# Reading a nanobody interface on a YafQ-family toxin

The target is a YafQ family toxin from a type II toxin-antitoxin system of Acetomicrobium, possibly one domain of it: MLDIRYSSQFKKDIRRLKRQGKDLEKLREAILLLAEGVALPAHYLDHSLRGQWNKYREIHIENDWILIYRKTEKELSFSFNRFTFRTF

The binder is a nanobody, numbered sequentially along the chain shown: QVQLVESGGGLVQPGGSLRLSCAASGFSISLATMGWYRQAPGKQRELVARFDFIDDADYADSVKGRFTISGDNAKNTVYLQMNSLKPEDTAVYYCNAIRLVRGSSGEKETYWGQGTQVTVSS

Predicted starting complex, target first:
Amino acid sequence: MLDIRYSSQFKKDIRRLKRQGKDLEKLREAILLLAEGVALPAHYLDHSLRGQWNKYREIHIENDWILIYRKTEKELSFSFNRFTFRTF
Amino acid sequence: QVQLVESGGGLVQPGGSLRLSCAASGFSISLATMGWYRQAPGKQRELVARFDFIDDADYADSVKGRFTISGDNAKNTVYLQMNSLKPEDTAVYYCNAIRLVRGSSGEKETYWGQGTQVTVSS
Repeated sequence: MLDIRYSSQFKKDIRRLKRQGKDLEKLREAILLLAEGVALPAHYLDHSLRGQWNKYREIHIENDWILIYRKTEKELSFSFNRFTFRTF
Repeated sequence: QVQLVESGGGLVQPGGSLRLSCAASGFSISLATMGWYRQAPGKQRELVARFDFIDDADYADSVKGRFTISGDNAKNTVYLQMNSLKPEDTAVYYCNAIRLVRGSSGEKETYWGQGTQVTVSS
């Protein structure tokens, strides 16, 4: 059984996402698919990060909502959520 | 097969403490919504405490500040630490799990333990 880990930053992200009214069920579904080890549906756009982060992967929960994770044979860890659509 | 086994109930004086345990098998608690419910004679079963892998713990108003839900992923066990116990806390306490069924379109399965009696009396 995989050792599932949620970083402190990931937990902070969850609180923020709840305040923003995001549908956390989408995140739950993605996490469960990753934990099961089955091929993800194509719409998640699952791929490796580049450069120094190449041991990490990202999936798109929504177009502007990205989940960053790392998976080994024995561990699945969730690091943080990132948003690509921010305006200032 | 999914099983939930509660333990740790008993008779305790008002003001005392108990720790309930719920040992889970057949699934990982780190991927489920875990909770404690209670039912006193003649009353409906009510939520006491709940958390899951992406949410903070949620407590009934009547137990806030006195009860704490927690998990030990390595032992696949959920706990309910009950402090400052009152006679009105007397009930059968049930462990509950809700998990997403693999291969289903968002279908969830709900599981209950058999319960453990907590009695708060002089």

Every structure and every outcome below is computed: a model predicts each interface and scores how binding should change, and nothing here is measured.

## The site and the starting contacts

The target offers a mostly helical face. Its helices supply the oily residues Ile14, Leu24, Leu27, Ile31, Leu32 and Leu33, interspersed with charged Lys18, Glu25, Arg28, Glu29 and Glu36. Strand residues Asp3, Ile4 and Tyr6 lie alongside, with Met1, Leu2 and Pro41 in loops.

In the starting design, CDR1 uses Ser30 and Leu31, CDR2 uses Asp52 through Asp55, and CDR3 uses Leu100 and Arg102. Each round mutates the incumbent, the best design so far.

## CDR1 and CDR2 over the helices

What happens when T33D in CDR1 is combined with F53W in CDR2?

Result: the pair is superior by the score and becomes the incumbent. Thr33 makes only slight contact with the target's Arg28, whereas Asp33 forms a salt bridge with it. Trp53 keeps Phe53's contacts with target Tyr6, Arg28 and Ile31 and adds Leu24 and Leu27. A new opposite charge and a larger aromatic surface probably both suit this face, though the round cannot separate them.

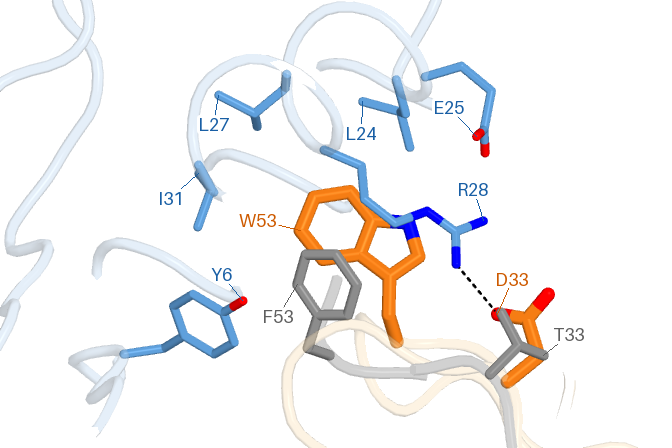
F53W and T33D, old side chains gray and new ones orange, with target residues Tyr6, Leu24, Glu25, Leu27, Arg28 and Ile31 in blue. Each close-up shows one of several predicted models, with close polar atoms joined by dashes; the text goes by what most predictions agree on, which may be fewer bonds.

Can the binder give up charge at two places, with D55N in CDR2 and R102N in CDR3?

Result: predicted affinity stays about the same, and the incumbent stands. Asp55 has a salt bridge with the target's Lys11, and Arg102 has one with Glu36; neither asparagine replaces them. These two charge pairs perhaps contribute little overall, although opposing effects could also cancel.

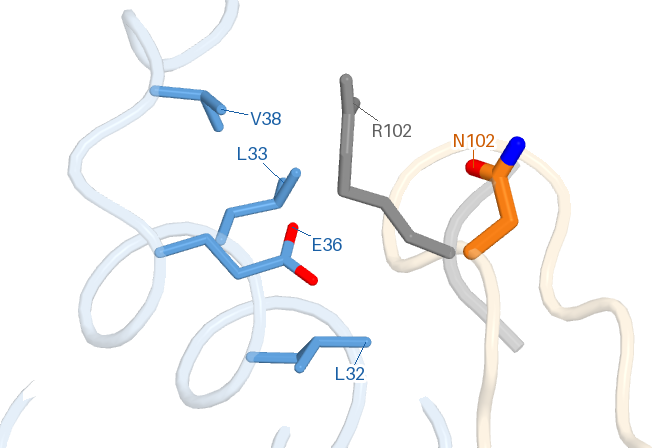
R102N, with target residues Leu32, Leu33, Glu36 and Val38.

How does CDR2 respond to I54H together with D56T?

Result: no real change is expected, so neither mutation is carried forward. Ile54 touches target Ile14 and makes a backbone hydrogen bond to Arg15; His54 touches Ile14, Lys18 and Leu24. Asp56 gives up salt bridges with Arg15 and Lys18, leaving Thr56 one hydrogen bond to Lys18. The gained contacts may offset the lost charge pairing.

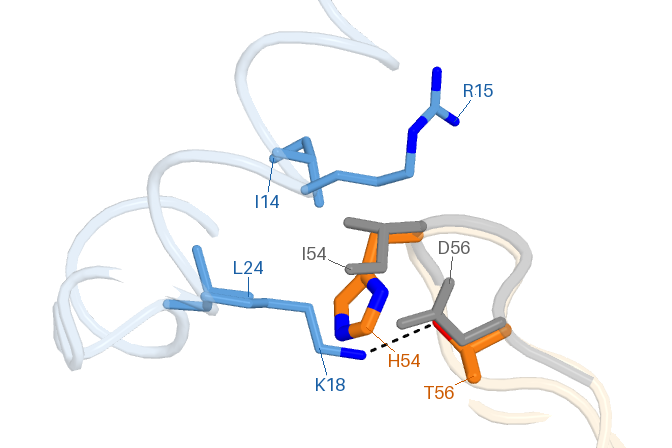
I54H and D56T, with target residues Ile14, Arg15, Lys18 and Leu24.

## The edge of CDR1

Does the shape of an oily side chain matter? This round makes one mutation, L31I.

Result: predicted affinity increases, and Ile31 joins the incumbent. Leu31 lies against the target's Ile4, Ile31 and Leu32. The binder's new Ile31 instead meets Arg28 and Ile31, while its backbone hydrogen bond to Arg28 persists. The contact list is no longer than before, so it does not explain the gain; a better fit of the branched side chain is one possibility.

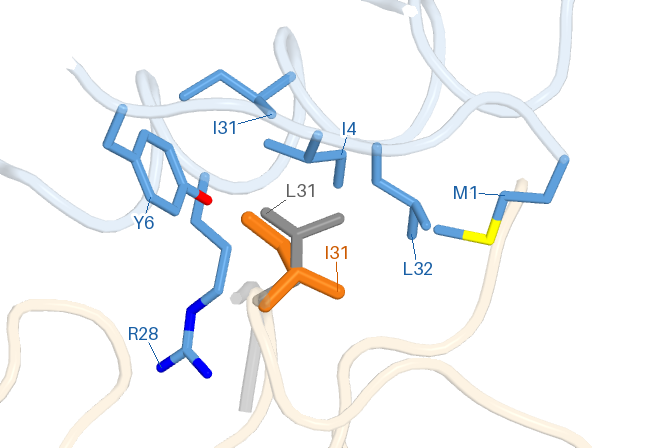
L31I, with target residues Met1, Ile4, Tyr6, Arg28, Ile31 and Leu32.

What if Trp53 is trimmed with W53F while CDR3 takes R102S?

Result: the score barely separates this pair from the incumbent, which is retained. Phe53 keeps target Tyr6, Leu27 and Arg28 but loses Ile14, Leu24 and Ile31. Ser102 loses the salt bridge with Glu36, leaving faint contact there and at Leu32. Phenylalanine is still aromatic and oily, which may soften the loss of area.

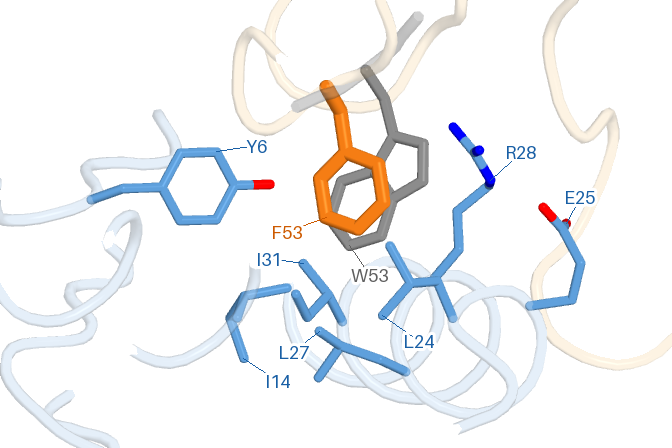
W53F, with target residues Tyr6, Ile14, Leu24, Glu25, Leu27, Arg28 and Ile31.

Can two conservative mutations, I31V in CDR1 and K108R in CDR3, pass unnoticed?

Result: the combination is inferior by the score and is dropped. Val31 retains the backbone hydrogen bond to target Arg28 and the contacts with Arg28 and Ile31. Arg108, like Lys108, pairs with Glu25 while sitting near the like-charged Arg28. The listed contacts do not explain the decline, nor show which mutation causes it.

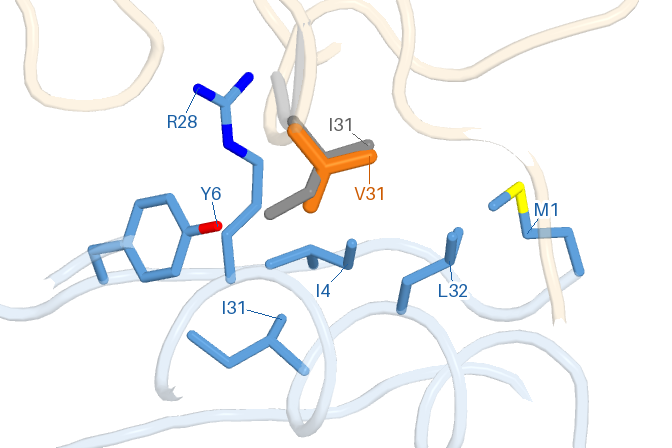
I31V, with target residues Met1, Ile4, Tyr6, Arg28, Ile31 and Leu32.

## The CDR2 aromatic and CDR3

Would more aliphatic surface serve, using S30I in CDR1 and W53I in CDR2?

Result: this is expected to hurt badly, and the incumbent remains. Before the change, Ser30 makes a backbone hydrogen bond to the target's Tyr6, and Trp53 spans Tyr6, Ile14, Leu24, Leu27, Arg28 and Ile31. The model cannot place the mutant reliably, so there are no new contacts to interpret. Losing the broad aromatic ring is a plausible cause, but the S30I mutation is not ruled out.

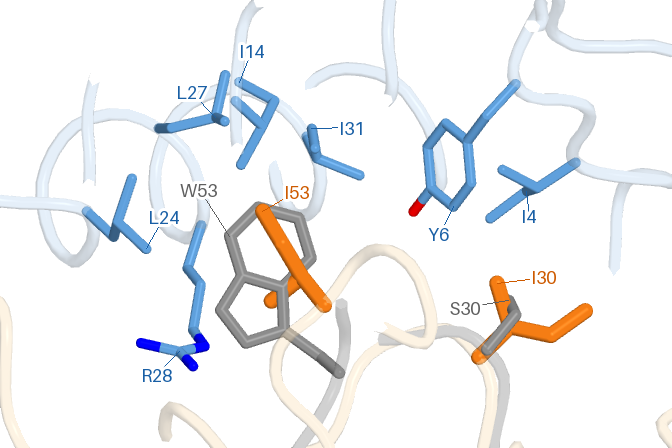
W53I and S30I, with target residues Ile4, Tyr6, Ile14, Leu24, Leu27, Arg28 and Ile31.

Can CDR3 accept two aromatics at once, L100W and K108Y?

Result: predicted affinity decreases sharply, and both are rejected. In the incumbent, Leu100 lies against target Arg28, Glu29 and Leu32, and Lys108 forms a salt bridge with Glu25. The mutant has no trustworthy placement. Tyrosine lacks lysine's positive charge and tryptophan is much bulkier than leucine, so either could be at fault.

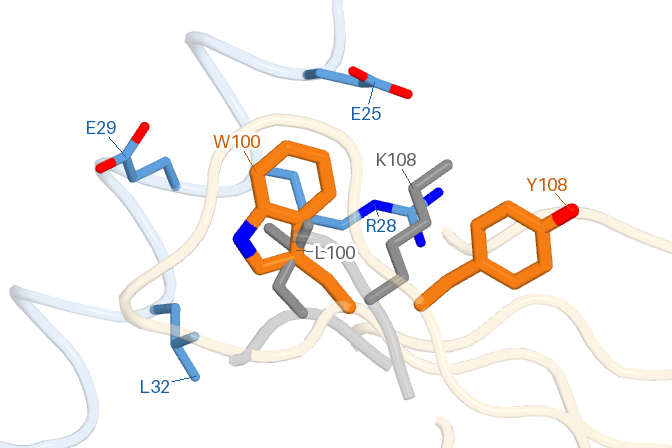
L100W and K108Y, with target residues Glu25, Arg28, Glu29 and Leu32.

What does a small polar residue do in CDR2, when I54T is paired with R102N in CDR3?

Result: the pair is superior by the score, and both mutations enter the incumbent. Thr54 still touches the target's Ile14, and now also touches Lys18 and hydrogen-bonds to it; Ile54's backbone bond to Arg15 is gone. Asn102 forfeits the salt bridge with Glu36 and only grazes Leu32. Threonine's mix of polar and oily character may suit the Ile14 and Lys18 pair, but the gain belongs to both mutations together.

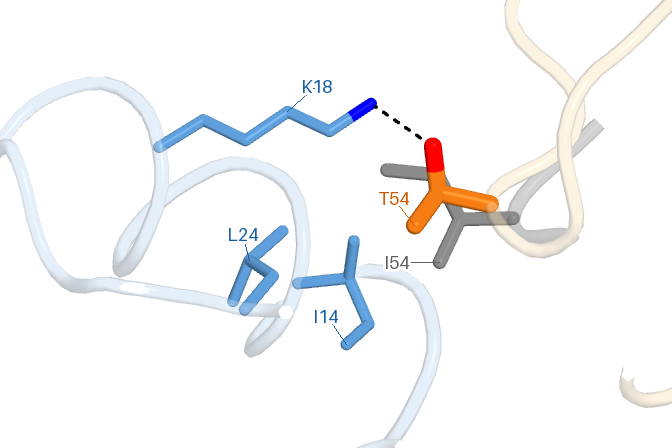
I54T, with target residues Ile14, Lys18 and Leu24.

Is tyrosine a fair stand-in at two sites, with W53Y and N102Y?

Result: this is expected to hurt severely, so neither is kept. Trp53 covers target Tyr6, Leu24, Leu27, Arg28 and Ile31. Tyr53 touches only Arg28, though its side chain hydrogen-bonds to the backbone of Leu24 and Arg28. Tyr102 gains contact with Leu33, Glu36 and Val38. The new polar bonds and CDR3 contacts probably do not repay the oily surface lost at position 53.

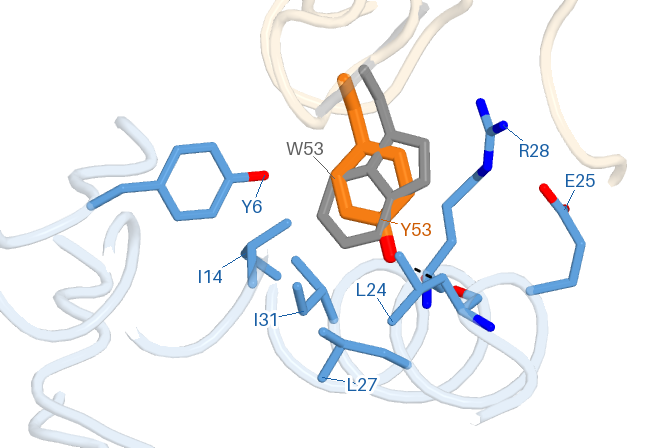
W53Y, with target residues Tyr6, Ile14, Leu24, Glu25, Leu27, Arg28 and Ile31.

## The outer contacts and the Arg28 salt bridge

Does added polarity in CDR1 help, through S28T and A32Q?

Result: predicted affinity decreases, and the incumbent is unchanged. Thr28 has only slight contact with the target's Met1, much as Ser28 has with Met1 and Ile4. Gln32 gains a hydrogen bond to Arg28, but Ser30's backbone hydrogen bond to Tyr6 disappears. That loss may outweigh the gain.

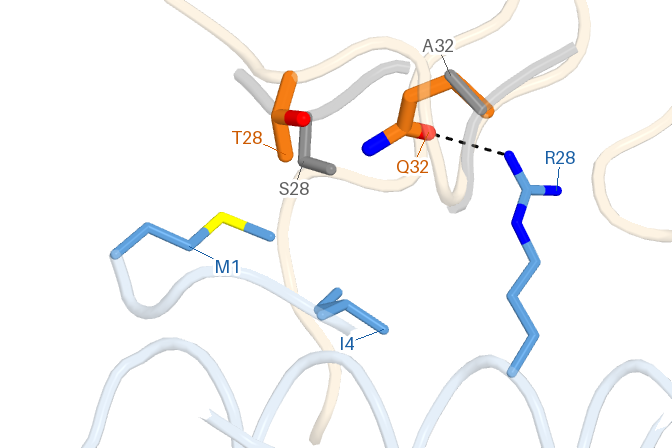
S28T and A32Q, with target residues Met1, Ile4 and Arg28.

Would a negative charge near Lys18 be useful, in T54D with G106K?

Result: the pair is inferior by the score and goes no further. Thr54 touches target Ile14 and Lys18 and hydrogen-bonds to Lys18. Asp54 keeps only a backbone hydrogen bond to Lys18, touches Leu24 and sits near the like-charged Glu25. Lys106 finds no lasting partner. Repulsion from Glu25 may contribute to the decline.

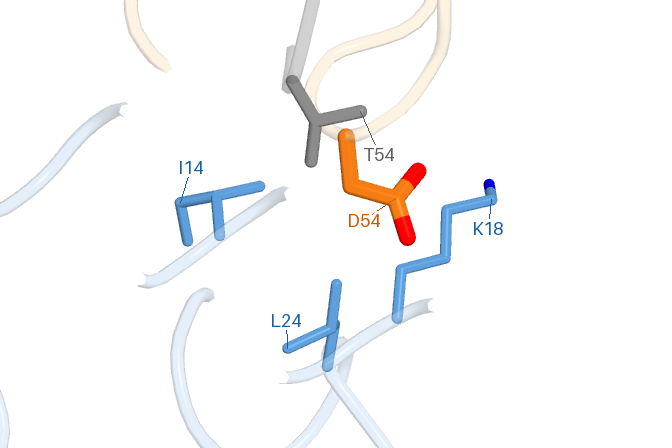
T54D, with target residues Ile14, Lys18 and Leu24.

What follows from S28V and D33Q in CDR1?

Result: a large loss of predicted affinity, and both are discarded. Val28 rests more firmly against the target's Met1, but Gln33 has only slight contact with Arg28, where Asp33 had a salt bridge. Glutamine is neutral and cannot restore that charge pairing, a likely reason for the drop.

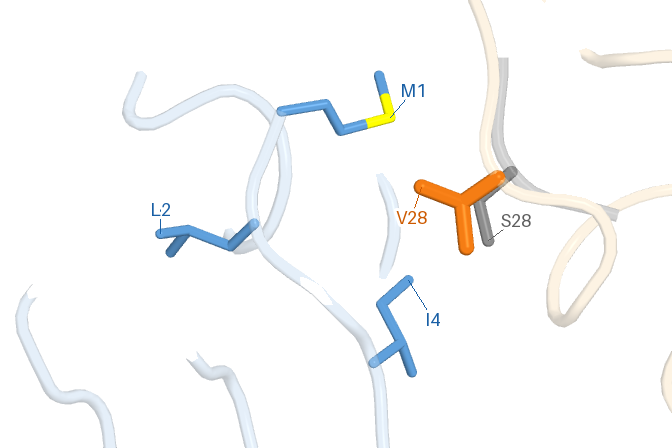
S28V, with target residues Met1, Leu2 and Ile4.

Does position 54 tolerate a return to isoleucine, T54I, alongside G103N in CDR3?

Result: this is expected to hurt, and Thr54 and Gly103 stay. Ile54 touches the target's Ile14 and regains the backbone hydrogen bond to Arg15, but loses Thr54's contact and hydrogen bond with Lys18. Asn103 gives up Gly103's light contacts with Glu29, Leu32 and Leu33. Losing the polar link to Lys18 may matter, though G103N could share the blame.

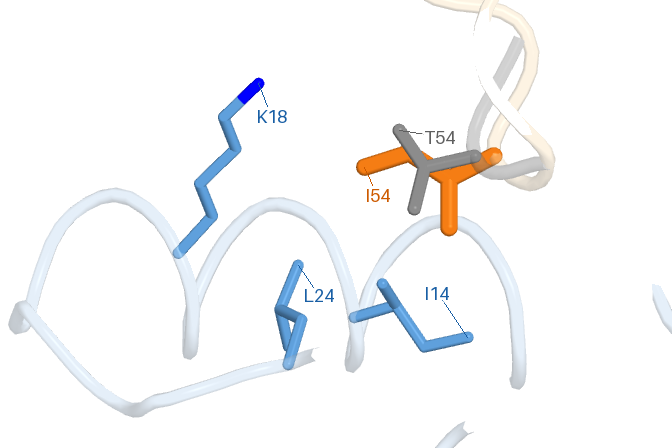
T54I, with target residues Ile14, Lys18 and Leu24.

Can a large aromatic replace the acid in CDR1? D33W is tested alone.

Result: the mutant is far inferior by the score, and Asp33 is retained. Asp33 has a salt bridge with the target's Arg28; Trp33 has no reliable predicted placement. Tryptophan is bulky and uncharged, so it cannot supply that salt bridge, which probably underlies at least part of the loss.

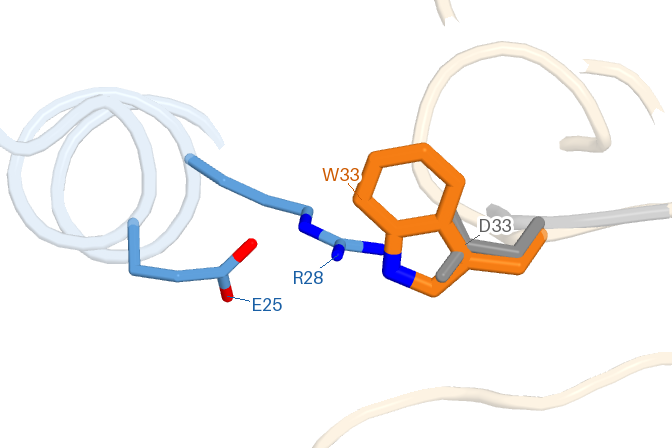
D33W, laid onto the earlier design's pose, with target residues Glu25 and Arg28.

What if leucine replaces serine at two outer positions, S28L in CDR1 and S104L in CDR3?

Result: predicted affinity increases, and both leucines are carried forward. Ser28 and Ser104 make only slight contact with the target. Leu28 rests against Met1 and Ile4, Leu104 against Leu33 and Pro41, and Gly103 gains a backbone hydrogen bond to Glu36. The added oily contact likely helps, but the two contributions remain unseparated.

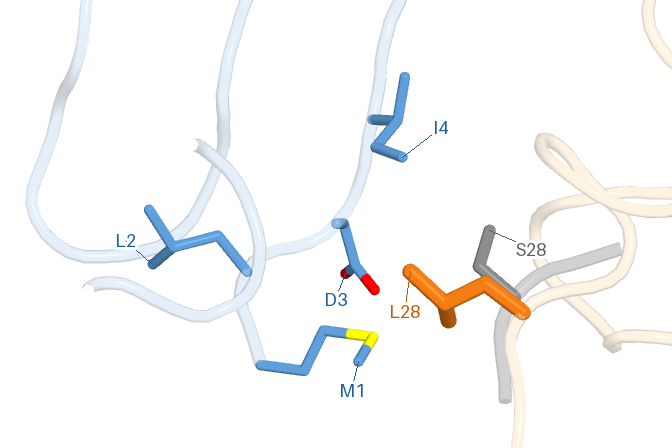
S28L, with target residues Met1, Leu2, Asp3 and Ile4.

## What this target wants from a binder

The last incumbent is the overall best, predicted to be far superior to the start. It carries S28L, L31I, T33D, F53W, I54T, R102N and S104L: QVQLVESGGGLVQPGGSLRLSCAASGFLISIADMGWYRQAPGKQRELVARFDWTDDADYADSVKGRFTISGDNAKNTVYLQMNSLKPEDTAVYYCNAIRLVNGLSGEKETYWGQGTQVTVSS

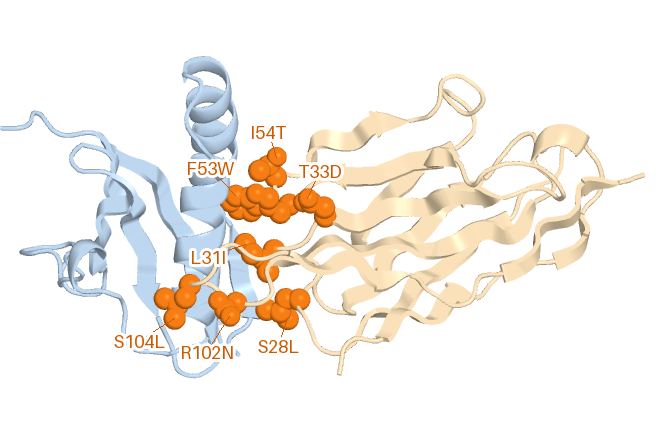
The whole final complex, target pale blue and binder pale orange, with side chains that differ from the start as orange spheres.

The predictions favor an acid at position 33, facing the target's Arg28: tryptophan alone is far worse there, and glutamine appears in a far worse pair. At 53 they favor a broad, oily aromatic over Tyr6, Leu24, Leu27 and Ile31. Phenylalanine came through a paired round level, while isoleucine and tyrosine belong to pairs that fell far.

At 31, isoleucine is favored over leucine, a clean single-mutation result; valine's poorer showing is shared with K108R. At 54, threonine fits best with the evidence, touching Ile14 and bonding to Lys18, though every test there involved a partner mutation.

Around the rim, leucines at 28 and 104 are favored together, adding oily contact with Met1, Ile4, Leu33 and Pro41. Leu100 and Lys108 are sensible to keep, since the pairs that altered them did worse. The salt bridge from Arg102 to Glu36 seems dispensable: designs without it hold level or improve in three paired rounds.

What the predictions advise against is losing the charge opposite Arg28, shrinking the aromatic at 53 to an aliphatic, or placing an acid at 54 near Glu25. New polar bonds are no guarantee of a gain when established contacts are lost.